# Nanobody mutations at the interface with a lipocalin-like protein

The target is a lipocalin-like protein from Bacteroidota.

Target sequence: MKILPFVLVLFLFVSCHSKNDITGNWMMHQVLQSGQDVTADHNPHGDRYIIFKADSTFESGGQPFGKNTGKYSYNATEGTLFLDSDTGPEDNSHWKVTLTKDTMHWQGYGSDWADAFEIINVRE

Starting nanobody, numbered sequentially rather than by an antibody scheme: DVQLQESGGGLVQAGGSLRLSCAASGSISRFGIMGWWRQAPGKEREFVARIIKMFSLELADSVKGRFTISIDSAENTLALQMNRLKPEDTAVYYCFAKSGRDYWGQGTQVTVSS

In silico complex, binder last:
């Protein structure tokens, strides 16, 4: 056998994102506060993002908010996400998450500021 | 200790605009909550605007649609853009930041004449 399909193996390294894997780069597509669309105020330039890393850390940023970092805990079976912000417990949040391949819906719960919010994030 | 310093206050006619800035002596990225409060003569200090850095943006009802709050990480500042100013916006404006404990700036005077 004279031909090695080595180049073909490289093309199988497509980024594979399952319904149970939130790692990667996400853009904030839509924000609702108590059912009202507030996206224009919360993402006026379309540059709000969050990155979930394999080491269980996150980074978020974009205007009008500054960069934020921390640790996260995601339970795919329960659909729950906890963001443990490096800035302290007043910035922590809990979310109910519905995940499809390229879309992640967050519903805030159990924290004073997050409960009113729904966020639609889209994989970049 | 962290020091907060406001700038950008002054005298402006009603309908005008001002931009307040708040510089921190340390990295502004360490604060989970940042915001602006104001105090008119003879009144208690009142809430104007707040960012909780992960996600929450809140404005007092009296300033919604006129004021915008933002963080400029490159300049290490918190900003308050104030548009369509009214005489009742006249006050000393204070920068606020929280990371475990509360930090307050010295205040900057905003005066809106009719």
């Amino acid at each position: 056998m004279k031909i090695l399909p080595f180049v073909l193996v490289l093309f199988l390294f497509v980024s594979c994102h399952s319904k149970n894997d939130i790692t990667g780069n996400w853009m904030m597509h839509q924000v609702l506060q108590s059912g009202q669309d507030v996206t224009a105020d919360h993402n006026p330039h379309g540059d709000r993002y969050i990155i979930f890393k394999a080491d269980s850390t996150f980074e978020s940023g974009g205007q009008p908010f500054g960069k934020n970092t921390g640790k996260y805990s995601y339970n795919a079976t329960e659909g729950t996400l906890f963001l443990d912000s490096d800035t302290g417990p007043e910035d922590n949040s809990h979310w109910k998450v519905t995940l499809t391949k390229d879309t992640m819906h967050w519903q805030g719960y159990g924290s004073d500021w997050a409960d009113a919010f729904e966020i639609i994030n889209v994989r970049e | 200790d962290v020091q907060l310093q406001e700038s950008g206050g002054g005298l402006v006619q009603a309908g005008g605009s001002l931009r307040l800035s708040c510089a921190a002596s340390g990295s502004i990225s360490r604060f989970g909550i940042m915001g602006w409060w104001r105090q008119a003569p003879g009144k208690e200090r009142e809430f104007v605007a707040r960012i909780i850095k992960m996600f929450s943006l809140e404005l007092a009802d009296s300033v919604k649609g006129r004021f915008t709050i933002s963080i400029d990480s490159a300049e290490n500042t918190l900003a308050l853009q104030m548009n369509r100013l009214k005489p009742e916006d006249t006050a000393v404006y204070y920068c606020f930041a929280k990371s475990g404990r509360d930090y307050w700036g010295q205040g900057t005077q905003v005066t809106v004449s009719s």

All structures and effects described here come from computational prediction, not from measurement.

## CDR2 and its neighboring loops

Mutant 1 carries R30S, M54R and S56F. In the starting nanobody, the first baseline, CDR1 residue Arg30 grazes target Thr87. In CDR2, Met54 forms backbone hydrogen bonds to target Arg48 and Asp91 and rests against Phe58, Asn68 and Trp113, while Ser56 meets target Trp113 and Phe117. The combination is predicted to be tolerated, without gain, and is not kept. The nanobody shifts: Arg54 bonds to the backbone of target Phe65, and Phe56 adds target Trp95. New contacts may simply offset lost ones.

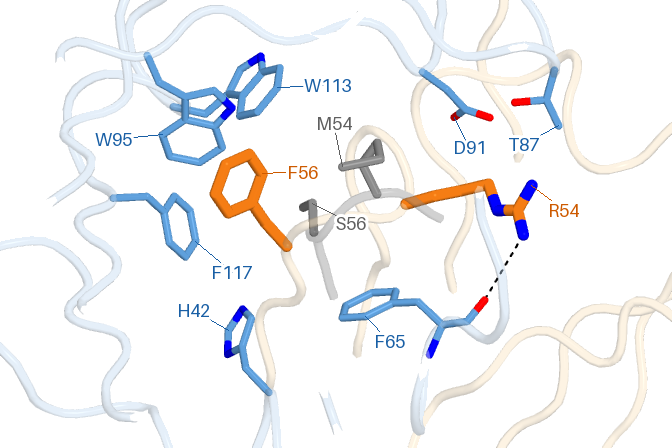
M54R and S56F near target Phe65, Trp95 and Trp113, with old side chains in gray, new ones in orange and target residues in blue. In every panel, a dashed line is a polar contact in that particular model; the text follows the consensus of the predictions, so the two can differ.

Mutant 2 pairs M54R with F31H and F55V. Binder Phe31 only brushes target Thr87, whereas Phe55 lies against target Met28, Trp113 and Ile119. The calculation strongly disfavors this mutant and yields no reliable binding mode. Valine may be too short for that hydrophobic patch, although its effect is not isolated.

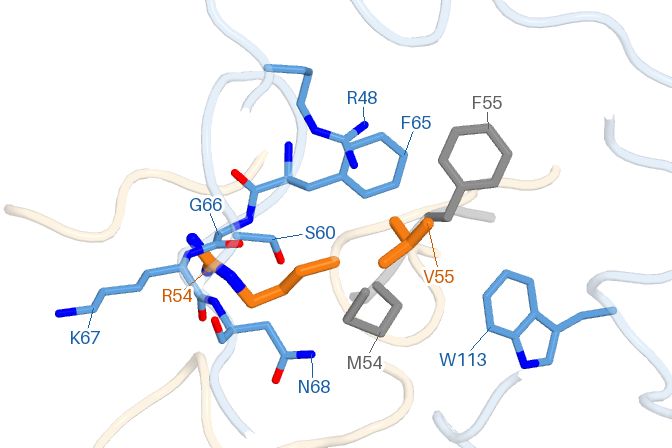
M54R and F55V laid onto the baseline pose, with target Arg48, Phe65 and Trp113.

Mutant 3 introduces G32K in CDR1 and S99F in CDR3. Both original residues lightly touch target Thr87, with Gly32 also near target Asp91 and Ser99 near Glu90. Binding is predicted to be much weaker, and the placement of the nanobody becomes uncertain. Large side chains may crowd this target loop, and losing glycine could also restrict the CDR1 backbone.

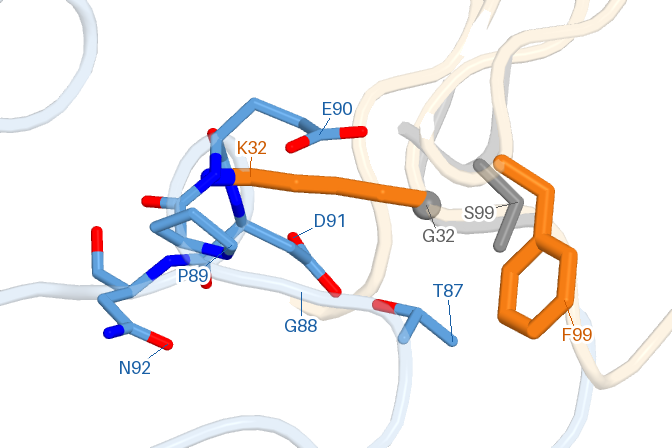
G32K and S99F laid onto the baseline pose, beside target Thr87, Glu90 and Asp91.

In mutant 4, M54N is joined by L57V and G100R. Binder Leu57 sits against target His42 and Phe65, and Gly100 in CDR3 makes a backbone hydrogen bond to target Glu90. These mutations are predicted to be severely damaging. No dependable complex emerges, but shortening both Met54 and Leu57 plausibly removes useful nonpolar surface from CDR2.

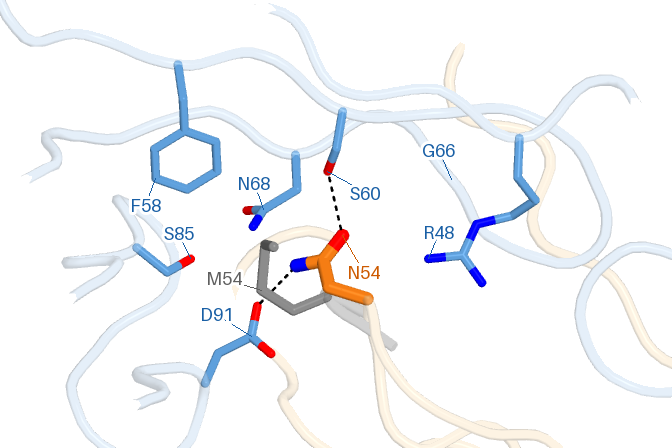
M54N among target Arg48, Phe58, Asn68 and Asp91.

## The target's 64–68 segment and aromatic patch

Mutant 5 combines S29D and K53R. Binder Ser29 skims target Lys67 and Thr87, and Lys53 lies on target Gly66. The mutant is predicted to bind more tightly and becomes the baseline. Asp29 now contacts target Lys67, while Arg53 hydrogen-bonds to the backbone of target Phe65 and Lys67 and rests on Asn68. Arginine's guanidinium group is well suited to backbone carbonyls, and aspartate complements lysine's charge, so either mutation could contribute.

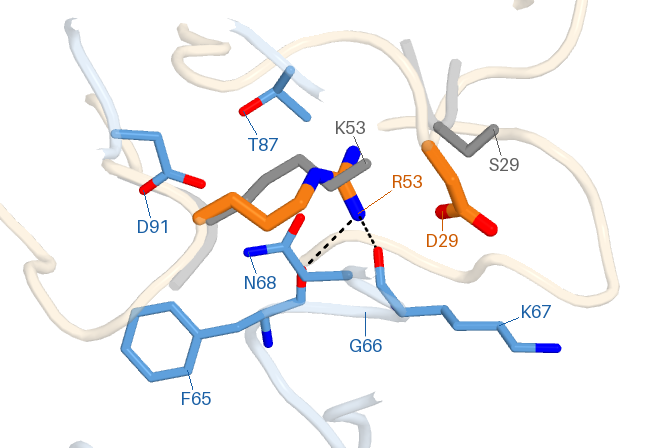
K53R and S29D beside target Phe65, Lys67 and Asn68.

Mutant 6 makes F55L, S56V and G100K. In the current baseline, Phe55 contacts target Met28, Trp95, Trp106, Trp113 and Ile119, and its backbone bonds to His42. Binder Ser56 touches target Trp113, and Gly100 still bonds to target Glu90. The calculation favors the set, which is carried forward. Leu55 stays against the target tryptophans and makes a backbone hydrogen bond to Arg48. Val56 meets target His42, Trp113 and Phe117, and the unchanged Leu57 gains target Asp41 and His42. Because Lys100 has no persistent contact here, a closer aliphatic fit to the aromatic patch is the likelier explanation.

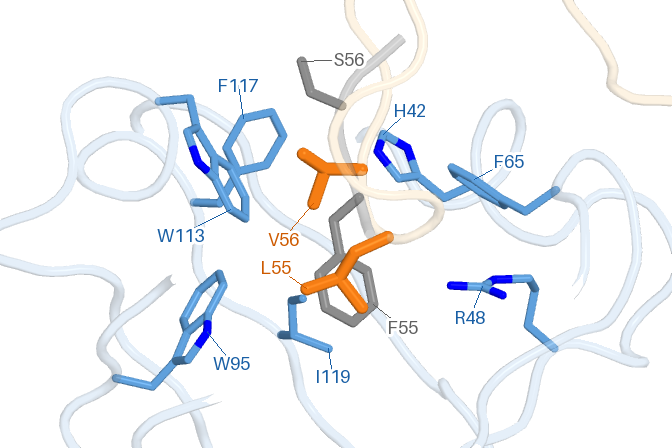
F55L and S56V with target His42, Trp95, Trp113 and Phe117.

Mutant 7 consists of M34L and M54R. Met34 in CDR1 has no consistent target contact, and Met54 makes a backbone hydrogen bond to target Arg48. Predicted binding is essentially unchanged, so the baseline stands. Leu34 also stays out of the interface, while Arg54 bonds to the backbone of target Glu90. Small gains elsewhere may be balanced by binder Ile52 leaving target Trp113 and binder Leu57 leaving target His42.

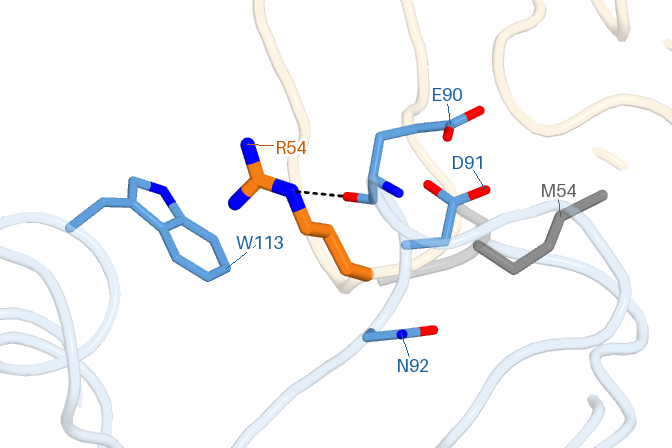
M54R near target Glu90, Asp91 and Trp113, with the earlier binder laid onto the new pose.

Mutant 8 has two conservative CDR2 mutations, V56I and E58D. Val56 sits among target His42, Trp113 and Phe117, and Glu58 leans on that same Phe117. The pair is predicted to impair binding sharply. Ile56 no longer meets target His42, and the shorter Asp58 loses steady contact with the target. A single methylene group may therefore matter at either position.

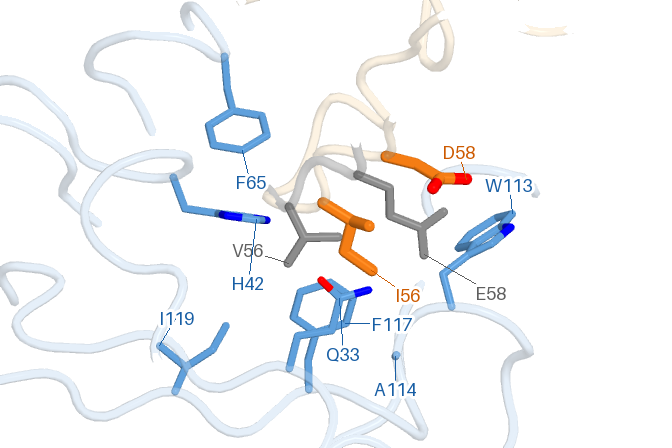
V56I and E58D near target His42, Trp113 and Phe117.

Mutant 9 brings together F31Y, L55Q, L57R and E58W. Binder Phe31 grazes target Thr87, Leu55 lies against the target tryptophans, and Glu58 touches target Phe117. Binder Leu57 contacts target Asp41, His42 and Phe65, with a backbone hydrogen bond to His42. The mutant is heavily disfavored by the calculation, and its position on the target is unresolved. Replacing both leucines with polar residues probably suits their largely aromatic surroundings poorly.

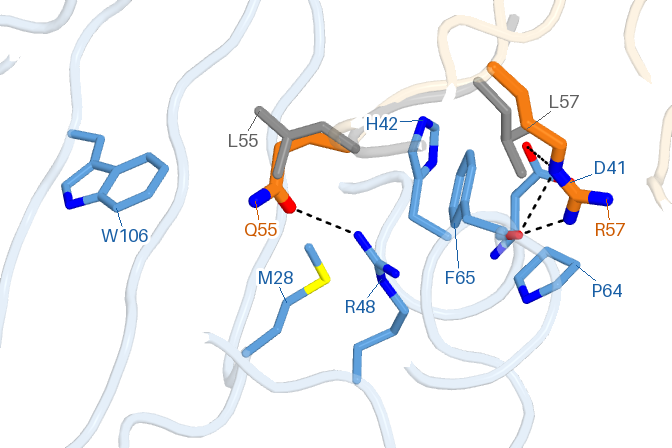
L55Q and L57R with target Asp41, His42, Phe65 and Trp106.

## Binder positions 51–59 and the CDR1 edge

Mutant 10 contains R53G, L55F and V56I. Here binder Arg53 makes a backbone hydrogen bond to target Asn68, while Leu55 and Val56 occupy the aromatic patch. Far weaker binding is predicted. Gly53 keeps the backbone bond, which needs no side chain, but Phe55 loses target Arg48 and Trp113 while gaining Ile119. Binder Ile56 again misses target His42, and Leu57 loses target Asp41. The bulkier pair may seat CDR2 less well, though removing the arginine could also matter.

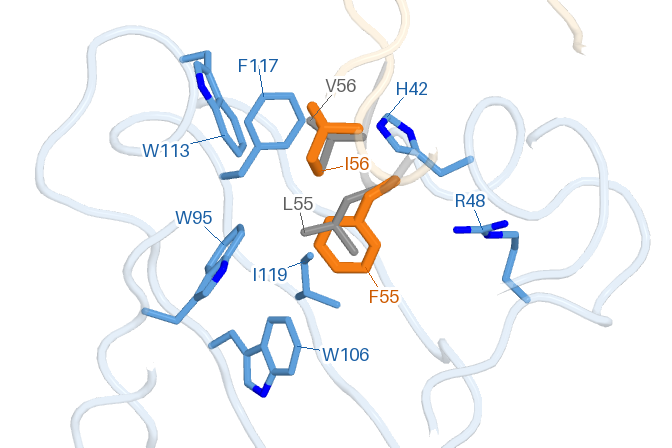
L55F and V56I among target His42, Trp95, Trp106 and Trp113.

Mutant 11 combines F31H, R53L, M54R and S99N. Binder Phe31 and Ser99 both brush target Thr87, while Arg53 and Met54 make backbone hydrogen bonds to target Asn68 and Arg48, respectively. The set is predicted to be advantageous and becomes the baseline. His31 and Asn99 remain peripheral, but Leu53 settles against target Asp91, Asn92 and Trp113. Arg54 keeps the Arg48 bond, contacts target Asn68 and bonds to the backbone of target Phe65 and Lys67, as Arg53 did in mutant 5. Since M54R brought no predicted gain in mutants 1, 2 or 7, it may help only when position 53 vacates that site.

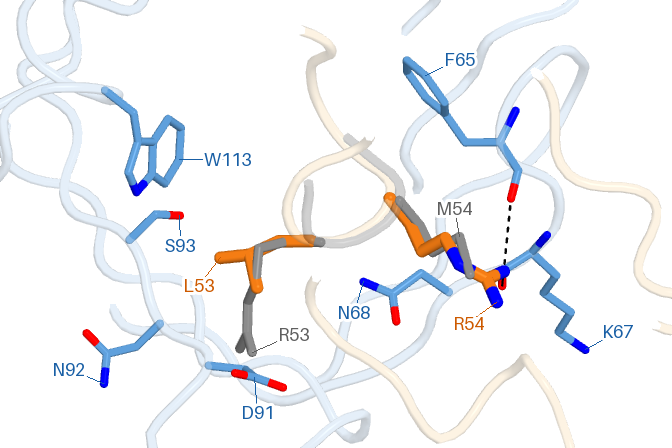
M54R and R53L with target Phe65, Lys67, Asp91 and Trp113.

Mutant 12 carries I51M, L57T and E58M, all in CDR2. Ile51 rests on target Phe65, Leu57 spans target Asp41, His42 and Phe65, and Glu58 touches target Phe117. The prediction is for greatly impaired binding. Met51 keeps its contact and Met58 adds target Trp113. However, Thr57 retains only target Phe65 and the backbone bond to His42, and binder Arg54 releases target Lys67. Threonine probably cannot cover the surface that leucine does.

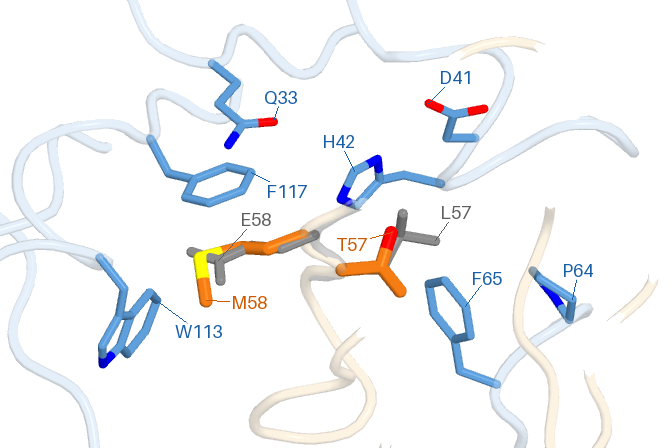
L57T and E58M near target Asp41, His42, Phe65 and Phe117.

Mutant 13 introduces I52K, L53G and L55F. Binder Ile52 and Leu53 both contact target Trp113, and Leu55 now lies on target Trp95, Trp106 and Ile119. Together they are predicted to be highly damaging. The nanobody moves, and Lys52 forms a salt bridge with target Glu90, but Gly53 makes only glancing contact. Phe55 trades target Trp106 and Ile119 for Trp113 and Phe117, which binder Val56 loses, and Arg54 no longer bonds to target Arg48. The salt bridge apparently cannot compensate for a displaced CDR2.

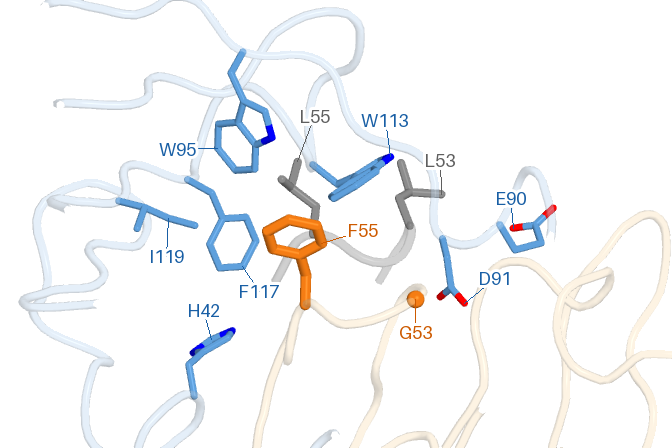
L55F and L53G near target Asp91, Trp95 and Trp113, with the earlier binder laid onto the new pose.

Mutant 14 comprises R30Q, L55Y and L57F. Binder Arg30 skims target Asp86 and Thr87, while Leu55 and Leu57 lie against target Trp106 and Phe65, respectively. The mutant is predicted to bind far more weakly, and no convincing arrangement is found. Rigid rings may fit these sites less well than leucine, in keeping with the L55F mutants.

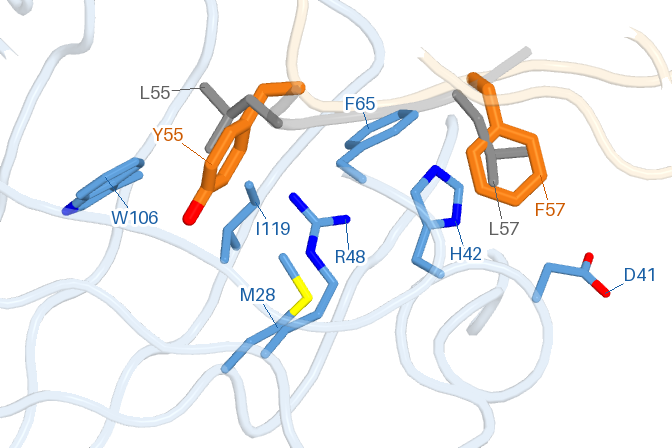
L55Y and L57F with target His42, Phe65, Trp106 and Ile119.

Mutant 15 makes D29Q, G32F and R50W. All three original residues touch the target only lightly: Asp29 at Thr87, Gly32 at Thr87 and Asp91, and Arg50 at Trp113. The calculation disfavors the mutant by a wide margin. None of the new side chains finds a stable partner, the nanobody shifts, and its Arg54 loses the bonds to target Phe65 and Lys67. As in mutant 3, bulk at position 32 may disturb the approach to the target.

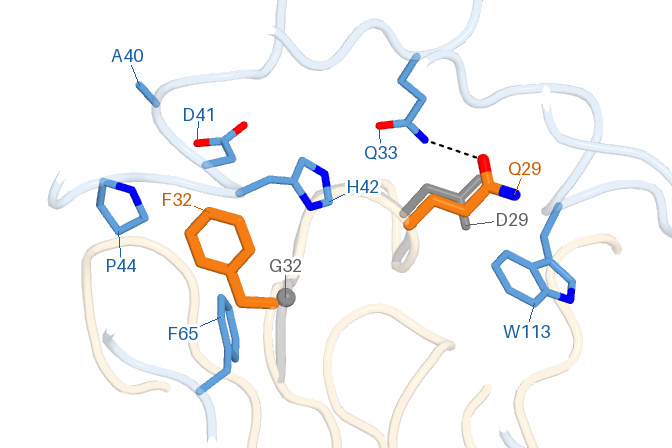
G32F and D29Q with target Asp41, His42 and Phe65, the earlier binder laid onto the new pose.

Mutant 16 pairs L53V with L59Y. Binder Leu53 contacts target Asp91, Asn92 and Trp113, and Leu59 grazes target Asp41. A large loss of binding is predicted. The shorter Val53 no longer reaches target Asn92, while Tyr59 presses on target Asp41. These modest contact changes do not readily explain the size of the effect.

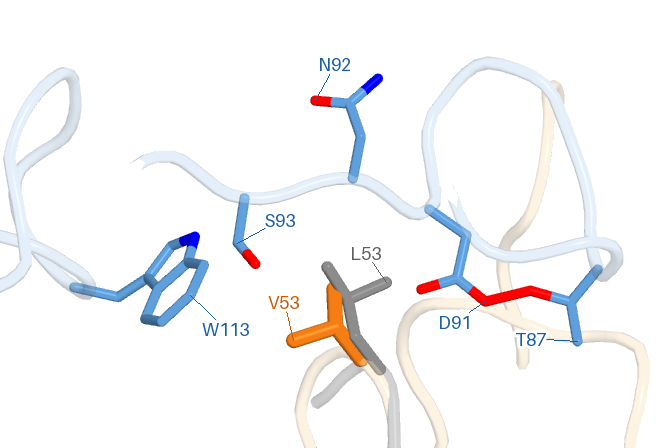
L53V beside target Asp91, Asn92 and Trp113.

## The interface as a whole

Mutant 11 is the best design overall, with a confidently modelled interface and much tighter predicted binding than the starting nanobody. It carries S29D, F31H, K53R followed by R53L, M54R, F55L, S56V, S99N and G100K.

Final sequence: DVQLQESGGGLVQAGGSLRLSCAASGSIDRHGIMGWWRQAPGKEREFVARIILRLVLELADSVKGRFTISIDSAENTLALQMNRLKPEDTAVYYCFAKNKRDYWGQGTQVTVSS

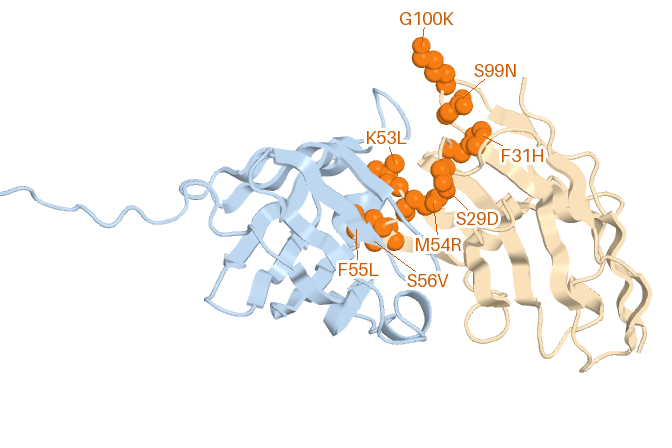
The final complex, with the target in pale blue, the binder in pale orange and side chains that differ from the start as orange spheres.

The predictions favor an interface carried by CDR2, with closely sized aliphatic side chains against the target's aromatic residues. Binder Ile52 and Leu53 cover target Trp113, Leu55 meets Trp95, Trp106 and Ile119, Val56 meets His42 and Phe117, and Ile51 and Leu57 rest on Phe65. An arginine able to reach the backbone of target Phe65 and Lys67 is also favored, best placed at position 54 beside Leu53. Binder Glu58 touches target Phe117, framework Ser70 and Ile71 hold target Pro64, and binder Lys100 meets target Pro89.

The calculation disfavors mutants that enlarge Gly32, put glycine or valine at 53, replace Leu57 or Glu58, lengthen Val56 to isoleucine, or exchange Leu55 for an aromatic or polar residue. Because every mutant combines mutations, these preferences are inferred from patterns rather than from isolated effects.